Client: An arginine on one of the target's strands sits in the middle of this site, between the antibody's heavy and light chains. The target is a bacterial DUF3363 domain-containing protein.

Target sequence: MALRPCNRELAQAAKDIAADTGLAHRPVADGQRVAGIYRRSVMLASGRYTMLDDGMGFSLVPWKPVIEQRLGQQLAATVRGGGVSWEIGRQRGPAVG

Starting antibody Fv: VH: QVQLQQSGADLVRPGASVKLSCTASGFTVANNLMHWVKQRPEQGLEWIGRILLGKGLIKYAPKFQDKATLTADTSSNTAYLQLSSLTSEDTAVYYCGRGLDITSWGQGTTLTVSS VL: DIVMTQSQKLMSTSVGDRVSITCKASQIAGYDVAWYQQKPGQSPKPLIYLARMRSTGVPDRFTGSGSGTDFTLTINNVQSDDLADYFCLQTMGRVSTFGAGTKLELK

Folding the sequences together gives this model.
Amino acid sequence: MALRPCNRELAQAAKDIAADTGLAHRPVADGQRVAGIYRRSVMLASGRYTMLDDGMGFSLVPWKPVIEQRLGQQLAATVRGGGVSWEIGRQRGPAVG
Amino acid sequence: QVQLQQSGADLVRPGASVKLSCTASGFTVANNLMHWVKQRPEQGLEWIGRILLGKGLIKYAPKFQDKATLTADTSSNTAYLQLSSLTSEDTAVYYCGRGLDITSWGQGTTLTVSS
Amino acid sequence: DIVMTQSQKLMSTSVGDRVSITCKASQIAGYDVAWYQQKPGQSPKPLIYLARMRSTGVPDRFTGSGSGTDFTLTINNVQSDDLADYFCLQTMGRVSTFGAGTKLELK
């Protein structure tokens, strides 16, 4: 039970995403910075989580309203103490249409 | 630079099997999702399946479940598509691709099944 | 499996026009739709991923839109080089599926 009280629900969501996409799940440790393309979000009983896809795998990171309009962009966040700090204001992931 | 180099054109008899190859450079097949896609002459694209080596995550489209076998070899950095019990319906160009959105494509391998 | 329907098999246009190519999913696909351009004798070329994101090197006159079940590829200011086949792909399901394609040709 490293960081989340609902680790079972989050683990099941990760398993389902891996089966659906074929991407490997990369669990997030406390204090870890993760980055990737914001591919989708999932709503769990414990809260909304963000799928970040780095091309080699994916991480599930707590969602915050600050990223609401950033689907498909390269984002980064640090997970600490059950919370998340999103890096906002950086220029450019991939070009958008 | 990411590149996918596919094996050359092949001419085979009905009933035989063939193994097509797709060699990666600029990334490793062990850590990347690899796809195979079929395109019959003057036809659209058909997704065959995908593989992520090392995690045992292989999926096939239902129509290819008994036709295709996907494998990969880390030492040669190569993905393979094996097609069995070949018929004229298997005559097509076969593409390999990388990534969930298939962001990189091989040049295609033409397979002709003819008596 | 999710079926992707491109209702127009053939679209005729003129250089400078704006065209919209549609793709409809039989089930919710969210944003997990990509678009590809293919010219005769060539591999498909990525245009759009995640329904709306332009792939690297793709001119900004190509735009993607939609979510859920209805997706559109729009080409503004069509050039002769844009005459090709266009395919959508859904990657939401465990089995990915292509649309049947839309051919864009000159009037």
């Amino acid at each position: 039970m490293a960081l989340r009280p609902c680790n079972r629900e989050l683990a099941q969501a990760a398993k389902d995403i891996a089966a659906d996409t074929g991407l490997a799940h990369r669990p997030v440790a406390d204090g870890q910075r993760v980055a990737g393309i914001y591919r989708r979000s999932v709503m769990l009983a414990s809260g909304r989580y963000t799928m970040l896809d780095d091309g080699m795998g994916f991480s599930l990171v707590p969602w915050k309203p600050v990223i609401e309009q950033r689907l498909g962009q390269q984002l980064a966040a640090t997970v600490r103490g059950g919370g998340v700090s999103w890096e906002i204001g950086r220029q450019r992931g991939p070009a958008v249409g | 630079q990411v590149q996918l180099q596919q094996s050359g054109a092949d001419l085979v008899r009905p009933g035989a099997s063939v193994k097509l190859s797709c060699t990666a450079s600029g990334f490793t097949v062990a850590n990347n999702l690899m796809h195979w896609v079929k395109q019959r002459p003057e036809q659209g694209l058909e997704w065959i399946g995908r593989i992520l080596l090392g995690k045992g995550l292989i999926k096939y489209a239902p129509k290819f479940q008994d036709k295709a076998t996907l494998t990969a070899d880390t030492s040669s950095n190569t993905a393979y598509l094996q097609l069995s019990s070949l018929t004229s319906e298997d005559t097509a160009v076969y593409y390999c691709g990388r990534g969930l959105d298939i962001t990189s494509w091989g040049q295609g391998t033409t397979l002709t099944v003819s008596s | 499996d999710i079926v992707m329907t491109q209702s127009q098999k053939l679209m005729s246009t003129s250089v400078g026009d704006r065209v919209s190519i549609t793709c409809k999913a039989s089930q919710i696909a969210g944003y997990d739709v990509a678009w590809y351009q293919q010219k005769p004798g060539q591999s498909p070329k990525p245009l759009i991923y995640l329904a709306r994101m332009r792939s690297t090197g793709v001119p900004d006159r190509f735009t993607g839109s939609g979510s859920g079940t209805d997706f559109t590829l729009t080409i503004n200011n069509v050039q002769s080089d844009d005459l090709a086949d266009y395919f959508c792909l859904q990657t939401m399901g465990r089995v990915s599926t292509f649309g049947a394609g839309t051919k864009l040709e000159l009037k």

Consultant: That is target Arg39, numbering sequentially along each chain. All the structures and binding effects here are computed, and none is measured.

Client: Light Met53, in CDR-L2, rests against target Gly72 and Val96. Does arginine in place of Met53 weaken binding?

Consultant: Yes, predicted binding falls sharply, and no reliable pose emerges. A charged group probably suits this uncharged patch poorly, especially on a target already rich in arginine. The starting design remains the current lead.

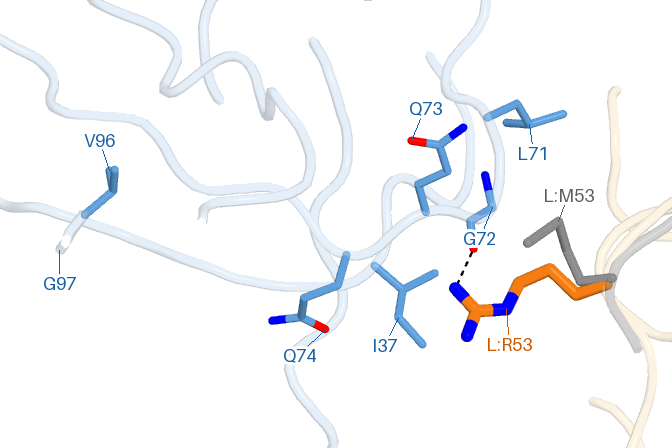
Arginine in place of light Met53, with the old side chain gray, the new one orange, and target residues including Gly72 and Val96 blue. These views use one predicted model apiece and draw its polar contacts as dashes; the text follows the consensus of the predictions, so the two can differ.

Client: Heavy Lys59, in CDR-H2, only grazes target Ala19. Might arginine in place of Lys59 make a weaker binder?

Consultant: Not weaker, just equivalent in the prediction, so lysine stays. The arginine hydrogen-bonds to the backbone of target Ala19, but heavy Arg50 loses its own bond there. One donor seems simply to replace another.

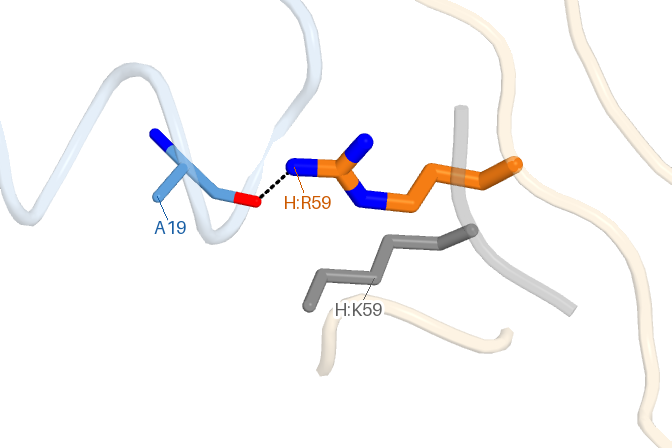
Arginine in place of heavy Lys59, with target Ala19.

Client: Light Leu50, in CDR-L2, lies against target Arg39. Is the variant with phenylalanine in place of Leu50 stronger or weaker than the current lead?

Consultant: Predicted to be far weaker, with no dependable placement on the target. Aromatic rings can stack on arginine, but this space may be too tight for one.

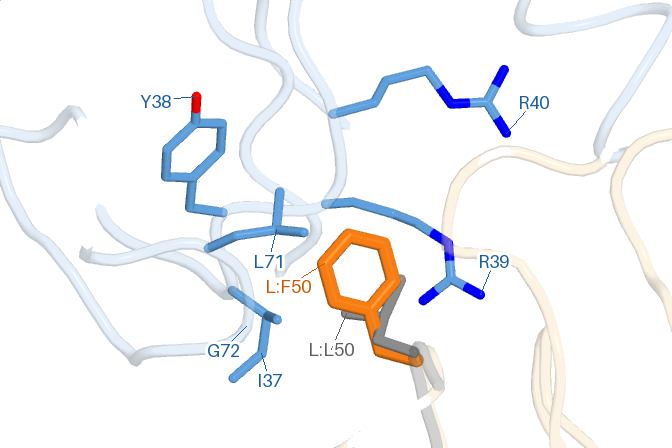
Phenylalanine in place of light Leu50, laid onto the earlier pose, with target Arg39 and its neighbors.

Client: Light Arg94, in CDR-L3, touches target Ala19 and Asp20 and forms a salt bridge with the latter. Give me a call on phenylalanine in place of Arg94: keep, cut or indifferent?

Consultant: Cut; modelled binding is much worse, and the complex has no settled arrangement. A hydrophobic ring offers the aspartate no countercharge, which is the likely cost.

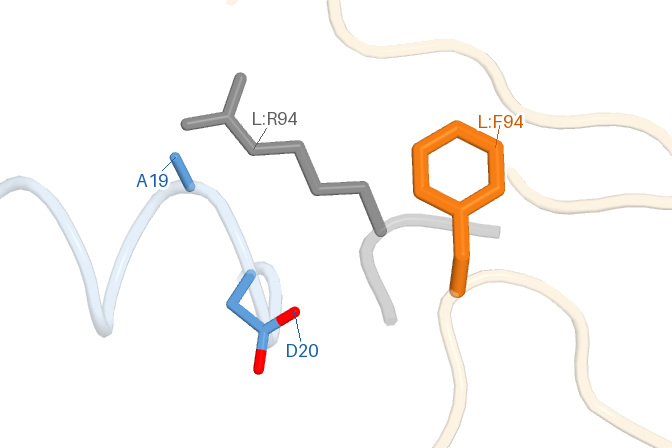
Phenylalanine in place of light Arg94, with target Ala19 and Asp20.

Client: Heavy Leu52, in CDR-H2, contacts target Leu23 and Ala24. Does asparagine in place of Leu52 weaken binding?

Consultant: No, it strengthens predicted binding, and this variant becomes the current lead. The asparagine gives up those contacts and hydrogen-bonds to the backbone of target Gly22. Glycine leaves its backbone accessible, so a short polar side chain plausibly fits this loop better than a greasy one.

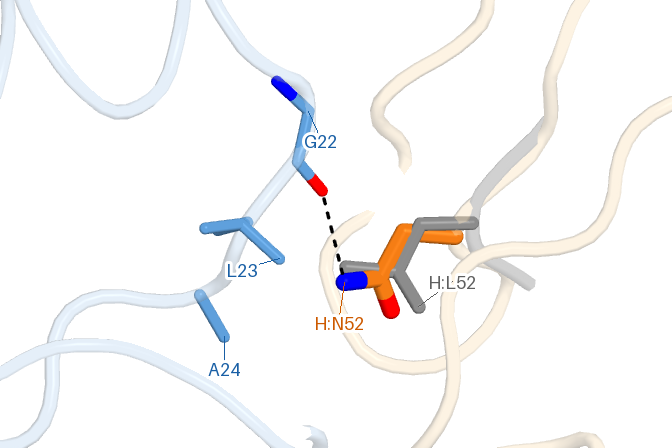
Asparagine in place of heavy Leu52, with target Gly22, Leu23 and Ala24.

Client: Heavy Arg50, also in CDR-H2, hydrogen-bonds to the backbone of target Ala19, Asp20 and Thr21, and leans on Thr21 and Gly22. I wonder whether tryptophan in place of Arg50 makes a weaker binder.

Consultant: Yes, a far weaker one is predicted. Tryptophan still touches Thr21 and Gly22, but the hydrogen bonds vanish. Heavy Leu33 also loses contact with target Leu23, and heavy Leu57 with Gly22. The end of a helix exposes backbone carbonyls, which arginine can probably cap in a way the ring cannot.

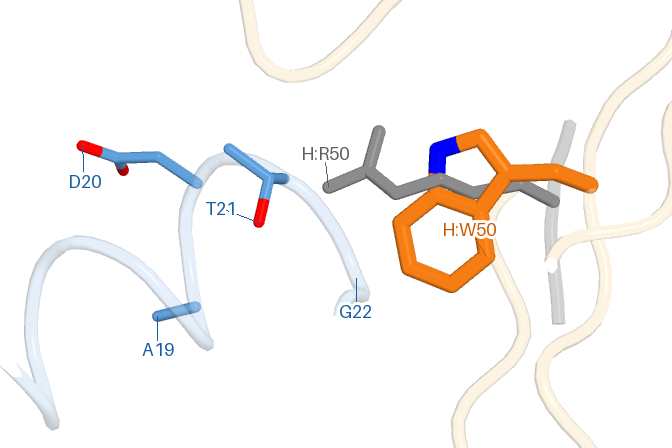
Tryptophan in place of heavy Arg50, with target Ala19 through Gly22.

Client: Light Asp32, in CDR-L1, forms salt bridges with target Arg39 and Arg40. Is glutamate in place of Asp32 stronger or weaker?

Consultant: Neither; it is computed to be about on par, and aspartate stays. Glutamate bridges the same arginines, whose flexible side chains presumably absorb the extra length.

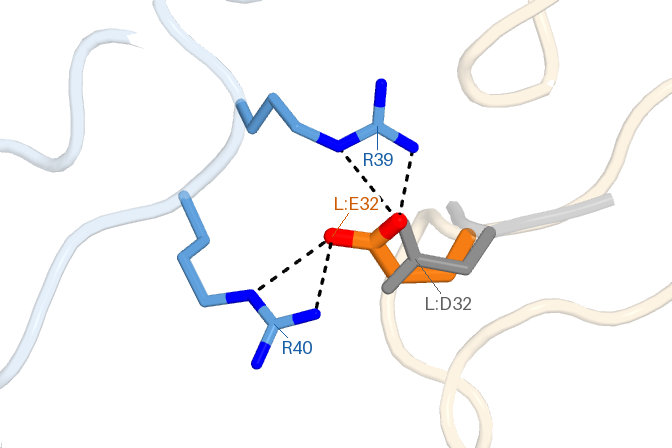
Glutamate in place of light Asp32, with target Arg39 and Arg40.

Client: Next door, light Tyr31 sits against target Leu71. Lysine in place of Tyr31: keep, cut or indifferent?

Consultant: Cut; expected binding worsens. Lysine still reaches Leu71, so the contacts alone don't explain it. A thin, charged chain may cover a leucine less well than a flat ring does.

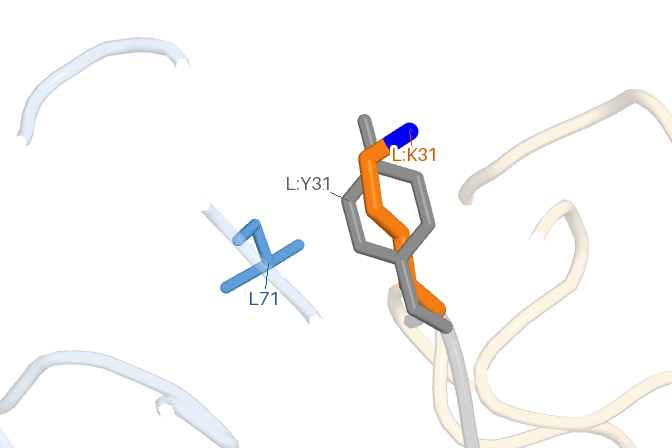
Lysine in place of light Tyr31, with target Leu71.

Client: Heavy Leu100, in CDR-H3, nestles against target Thr21 and Arg39. Does glycine in place of Leu100 weaken binding?

Consultant: Yes, severely in the prediction, which finds no trustworthy pose. Removing the side chain likely leaves a hollow at the center of the interface and may loosen the loop.

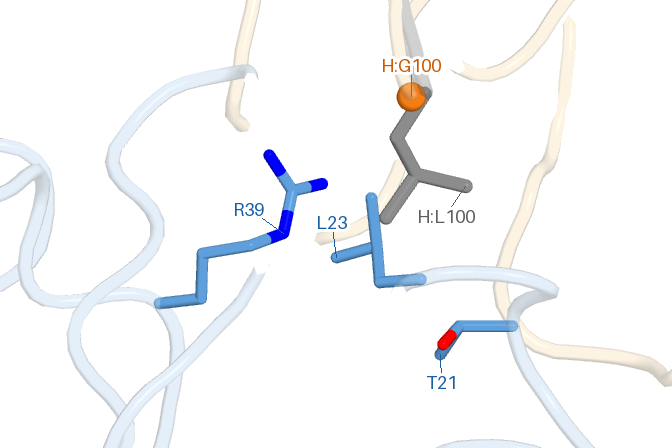
Glycine in place of heavy Leu100, laid onto the earlier pose, with target Thr21, Leu23 and Arg39.

Client: Could you tell me whether valine in place of that same Leu100 makes a weaker binder?

Consultant: Not weaker; the modelled binding is about equal, and leucine is retained. Valine keeps the contact with target Arg39 and touches Leu23 instead of Thr21. Taken with glycine, this suggests the position needs some hydrophobic bulk but tolerates a different shape.

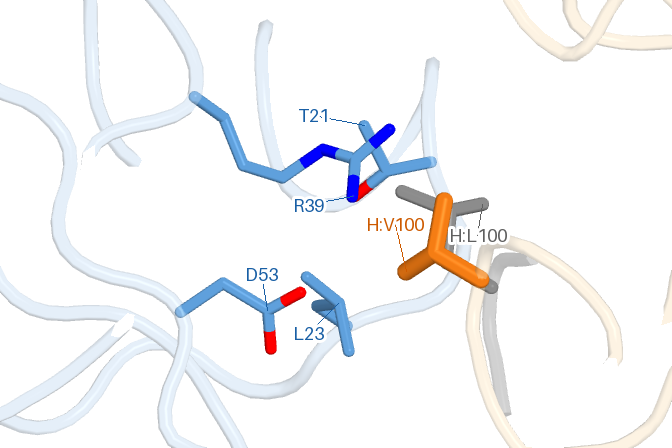
Valine in place of heavy Leu100, with target Thr21, Leu23 and Arg39.

Client: Heavy Asn32, in CDR-H1, just brushes target Gly55 and Met56. Is the variant with tyrosine in place of Asn32 stronger or weaker?

Consultant: Stronger, as predicted binding goes, and it becomes the current lead, with heavy Asn52 carried along. Tyrosine makes full contact with Gly55 and Met56, although heavy Arg50 slips off target Gly22. The ring probably fills space that asparagine leaves open, and glycine and methionine both make good surfaces for an aromatic group.

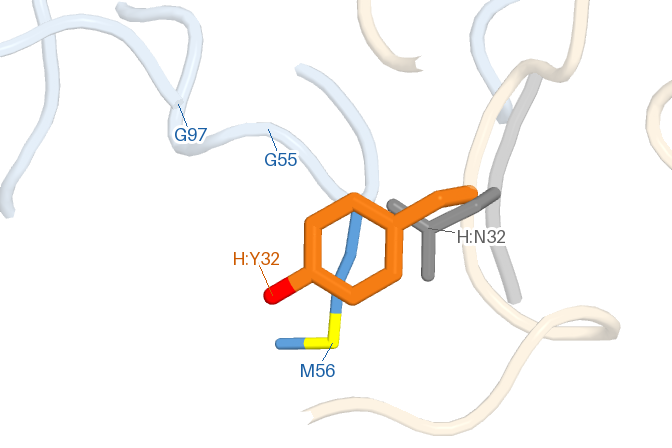
Tyrosine in place of heavy Asn32, with target Gly55 and Met56.

Client: Heavy Leu57, in CDR-H2, touches target Gly22. What's your call on proline in place of Leu57?

Consultant: Keep; computed binding improves, so proline joins heavy Asn52 and Tyr32 in the current lead. It has no lasting contact with the target itself, but heavy Arg50 regains a hydrogen bond to the Ala19 backbone and its contact with Gly22. The benefit looks indirect, perhaps from stiffening the loop or making room for Arg50.

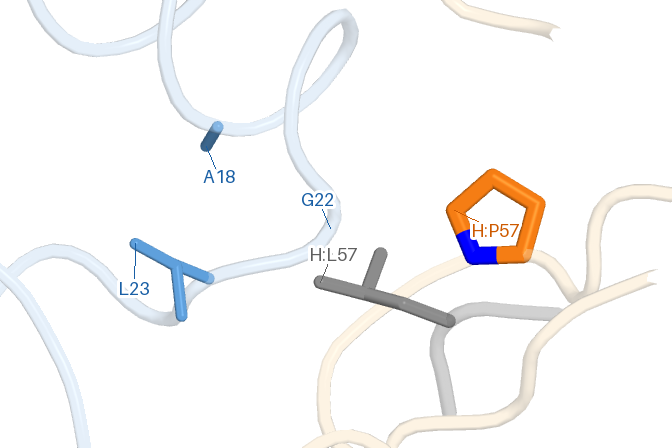
Proline in place of heavy Leu57, with target Ala18, Gly22 and Leu23.

Client: Light Tyr49, a framework residue, skims target Ile37 and Gly72 in the current lead. Does phenylalanine in place of Tyr49 weaken binding?

Consultant: No, predicted binding looks unaffected, and tyrosine stays. Phenylalanine skims the same residues, so the hydroxyl appears to add little.

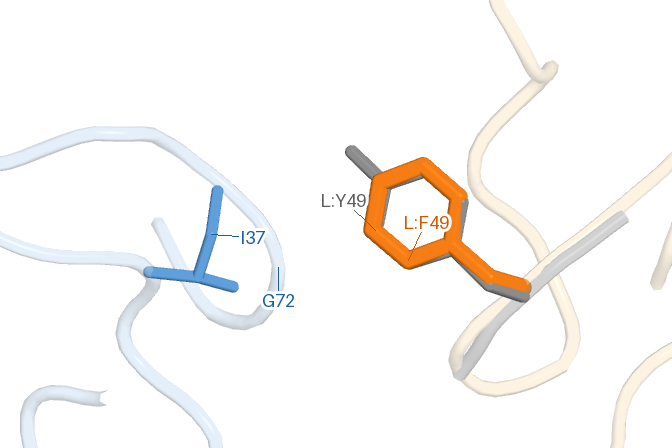
Phenylalanine in place of light Tyr49, with target Ile37 and Gly72.

Client: Back to light Asp32 and its salt bridges with target Arg39 and Arg40. I was wondering whether isoleucine in place of Asp32 makes a weaker binder.

Consultant: Yes, much weaker by prediction, with no convincing bound pose. Isoleucine cannot balance the arginines' charge. Since glutamate is tolerated, the acidic group seems to be what matters.

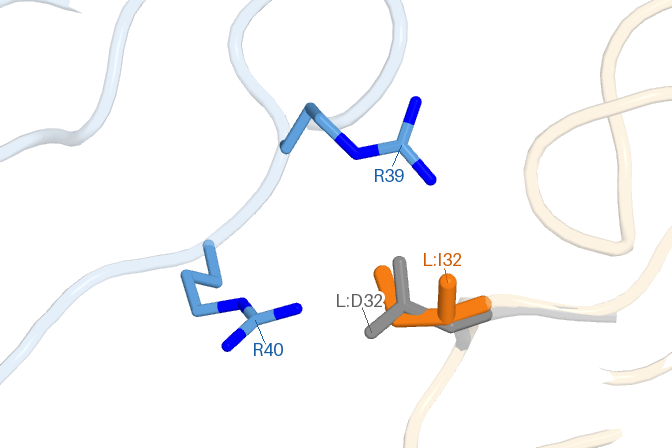
Isoleucine in place of light Asp32, laid onto the earlier pose, with target Arg39 and Arg40.

Client: Light Arg94 still touches target Ala19 and pairs with Asp20. Is lysine in place of Arg94 stronger or weaker?

Consultant: Neither; it is modelled about level with the current lead, which keeps arginine. Lysine touches Asp20 without a salt bridge, and heavy Arg50 shifts a backbone hydrogen bond from target Ala19 to Asp20. The bridge itself therefore seems dispensable. Given the phenylalanine result, a flexible, positive side chain near Asp20 may be enough.

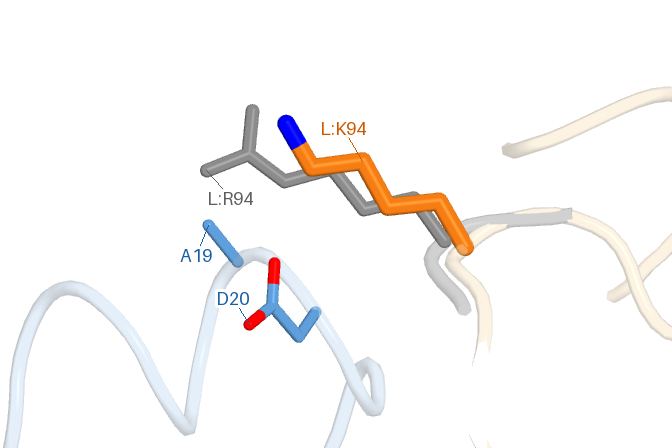
Lysine in place of light Arg94, with target Ala19 and Asp20.

Client: Light Tyr49 again, with its glancing contacts to target Ile37 and Gly72. Asparagine in place of Tyr49: keep, cut or indifferent?

Consultant: Cut; predicted binding worsens. Asparagine only grazes target Val96, while heavy Arg50 trades its Ala19 bond for one to Asp20 and leaves Gly22. That trade also occurs without penalty in the light Lys94 variant, so it is unlikely to be the whole cause. With phenylalanine tolerated, the ring may support the neighboring loops.

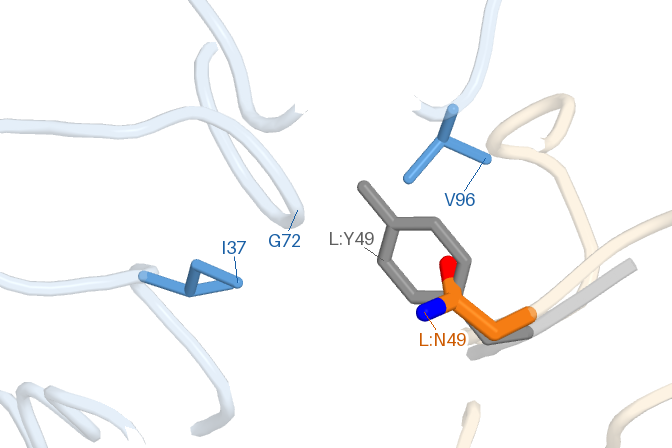
Asparagine in place of light Tyr49, with target Ile37, Gly72 and Val96.

Client: Which design comes out best overall?

Consultant: The one with tyrosine in place of Asn32, asparagine in place of Leu52 and proline in place of Leu57, all on the heavy chain. It is predicted to bind far better than the start, with a confidently modelled interface.

Final sequence: VH: QVQLQQSGADLVRPGASVKLSCTASGFTVANYLMHWVKQRPEQGLEWIGRINLGKGPIKYAPKFQDKATLTADTSSNTAYLQLSSLTSEDTAVYYCGRGLDITSWGQGTTLTVSS VL: DIVMTQSQKLMSTSVGDRVSITCKASQIAGYDVAWYQQKPGQSPKPLIYLARMRSTGVPDRFTGSGSGTDFTLTINNVQSDDLADYFCLQTMGRVSTFGAGTKLELK

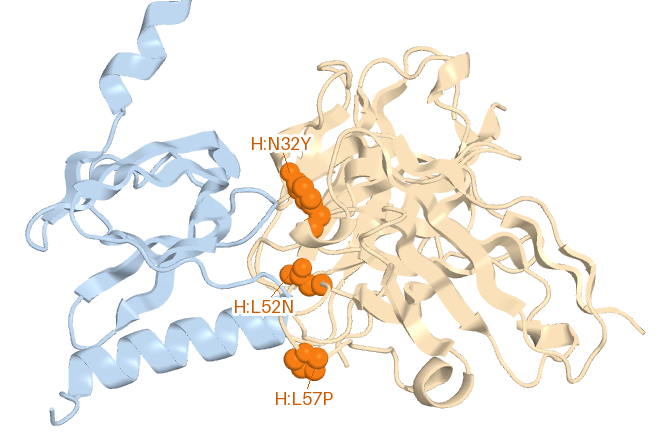
The whole final complex, with the target pale blue, the binder pale orange and the changed side chains as orange spheres.

Client: So what does this target want from a binder?

Consultant: Around target Arg39 and Arg40, the predictions favor an acid at light 32 and medium-sized aliphatic side chains at heavy 100 and light 50. Heavy Asp101 also pairs with Arg39, though no variant tests it.

Along target Ala19 to Gly22, they favor hydrogen bonds to the backbone from heavy Arg50 and Asn52, proline nearby at heavy 57, and arginine or lysine at light 94 beside Asp20. Toward the edges they favor aromatic rings, at heavy 32 against target Gly55 and Met56, at light 31 against Leu71, and at light 49.

They argue against a positive charge at light 31 or 53, and against a bulky ring at heavy 50, light 50 or light 94. They also disfavor emptying heavy 100, removing the acid at light 32, and shrinking light 49 to a small polar residue.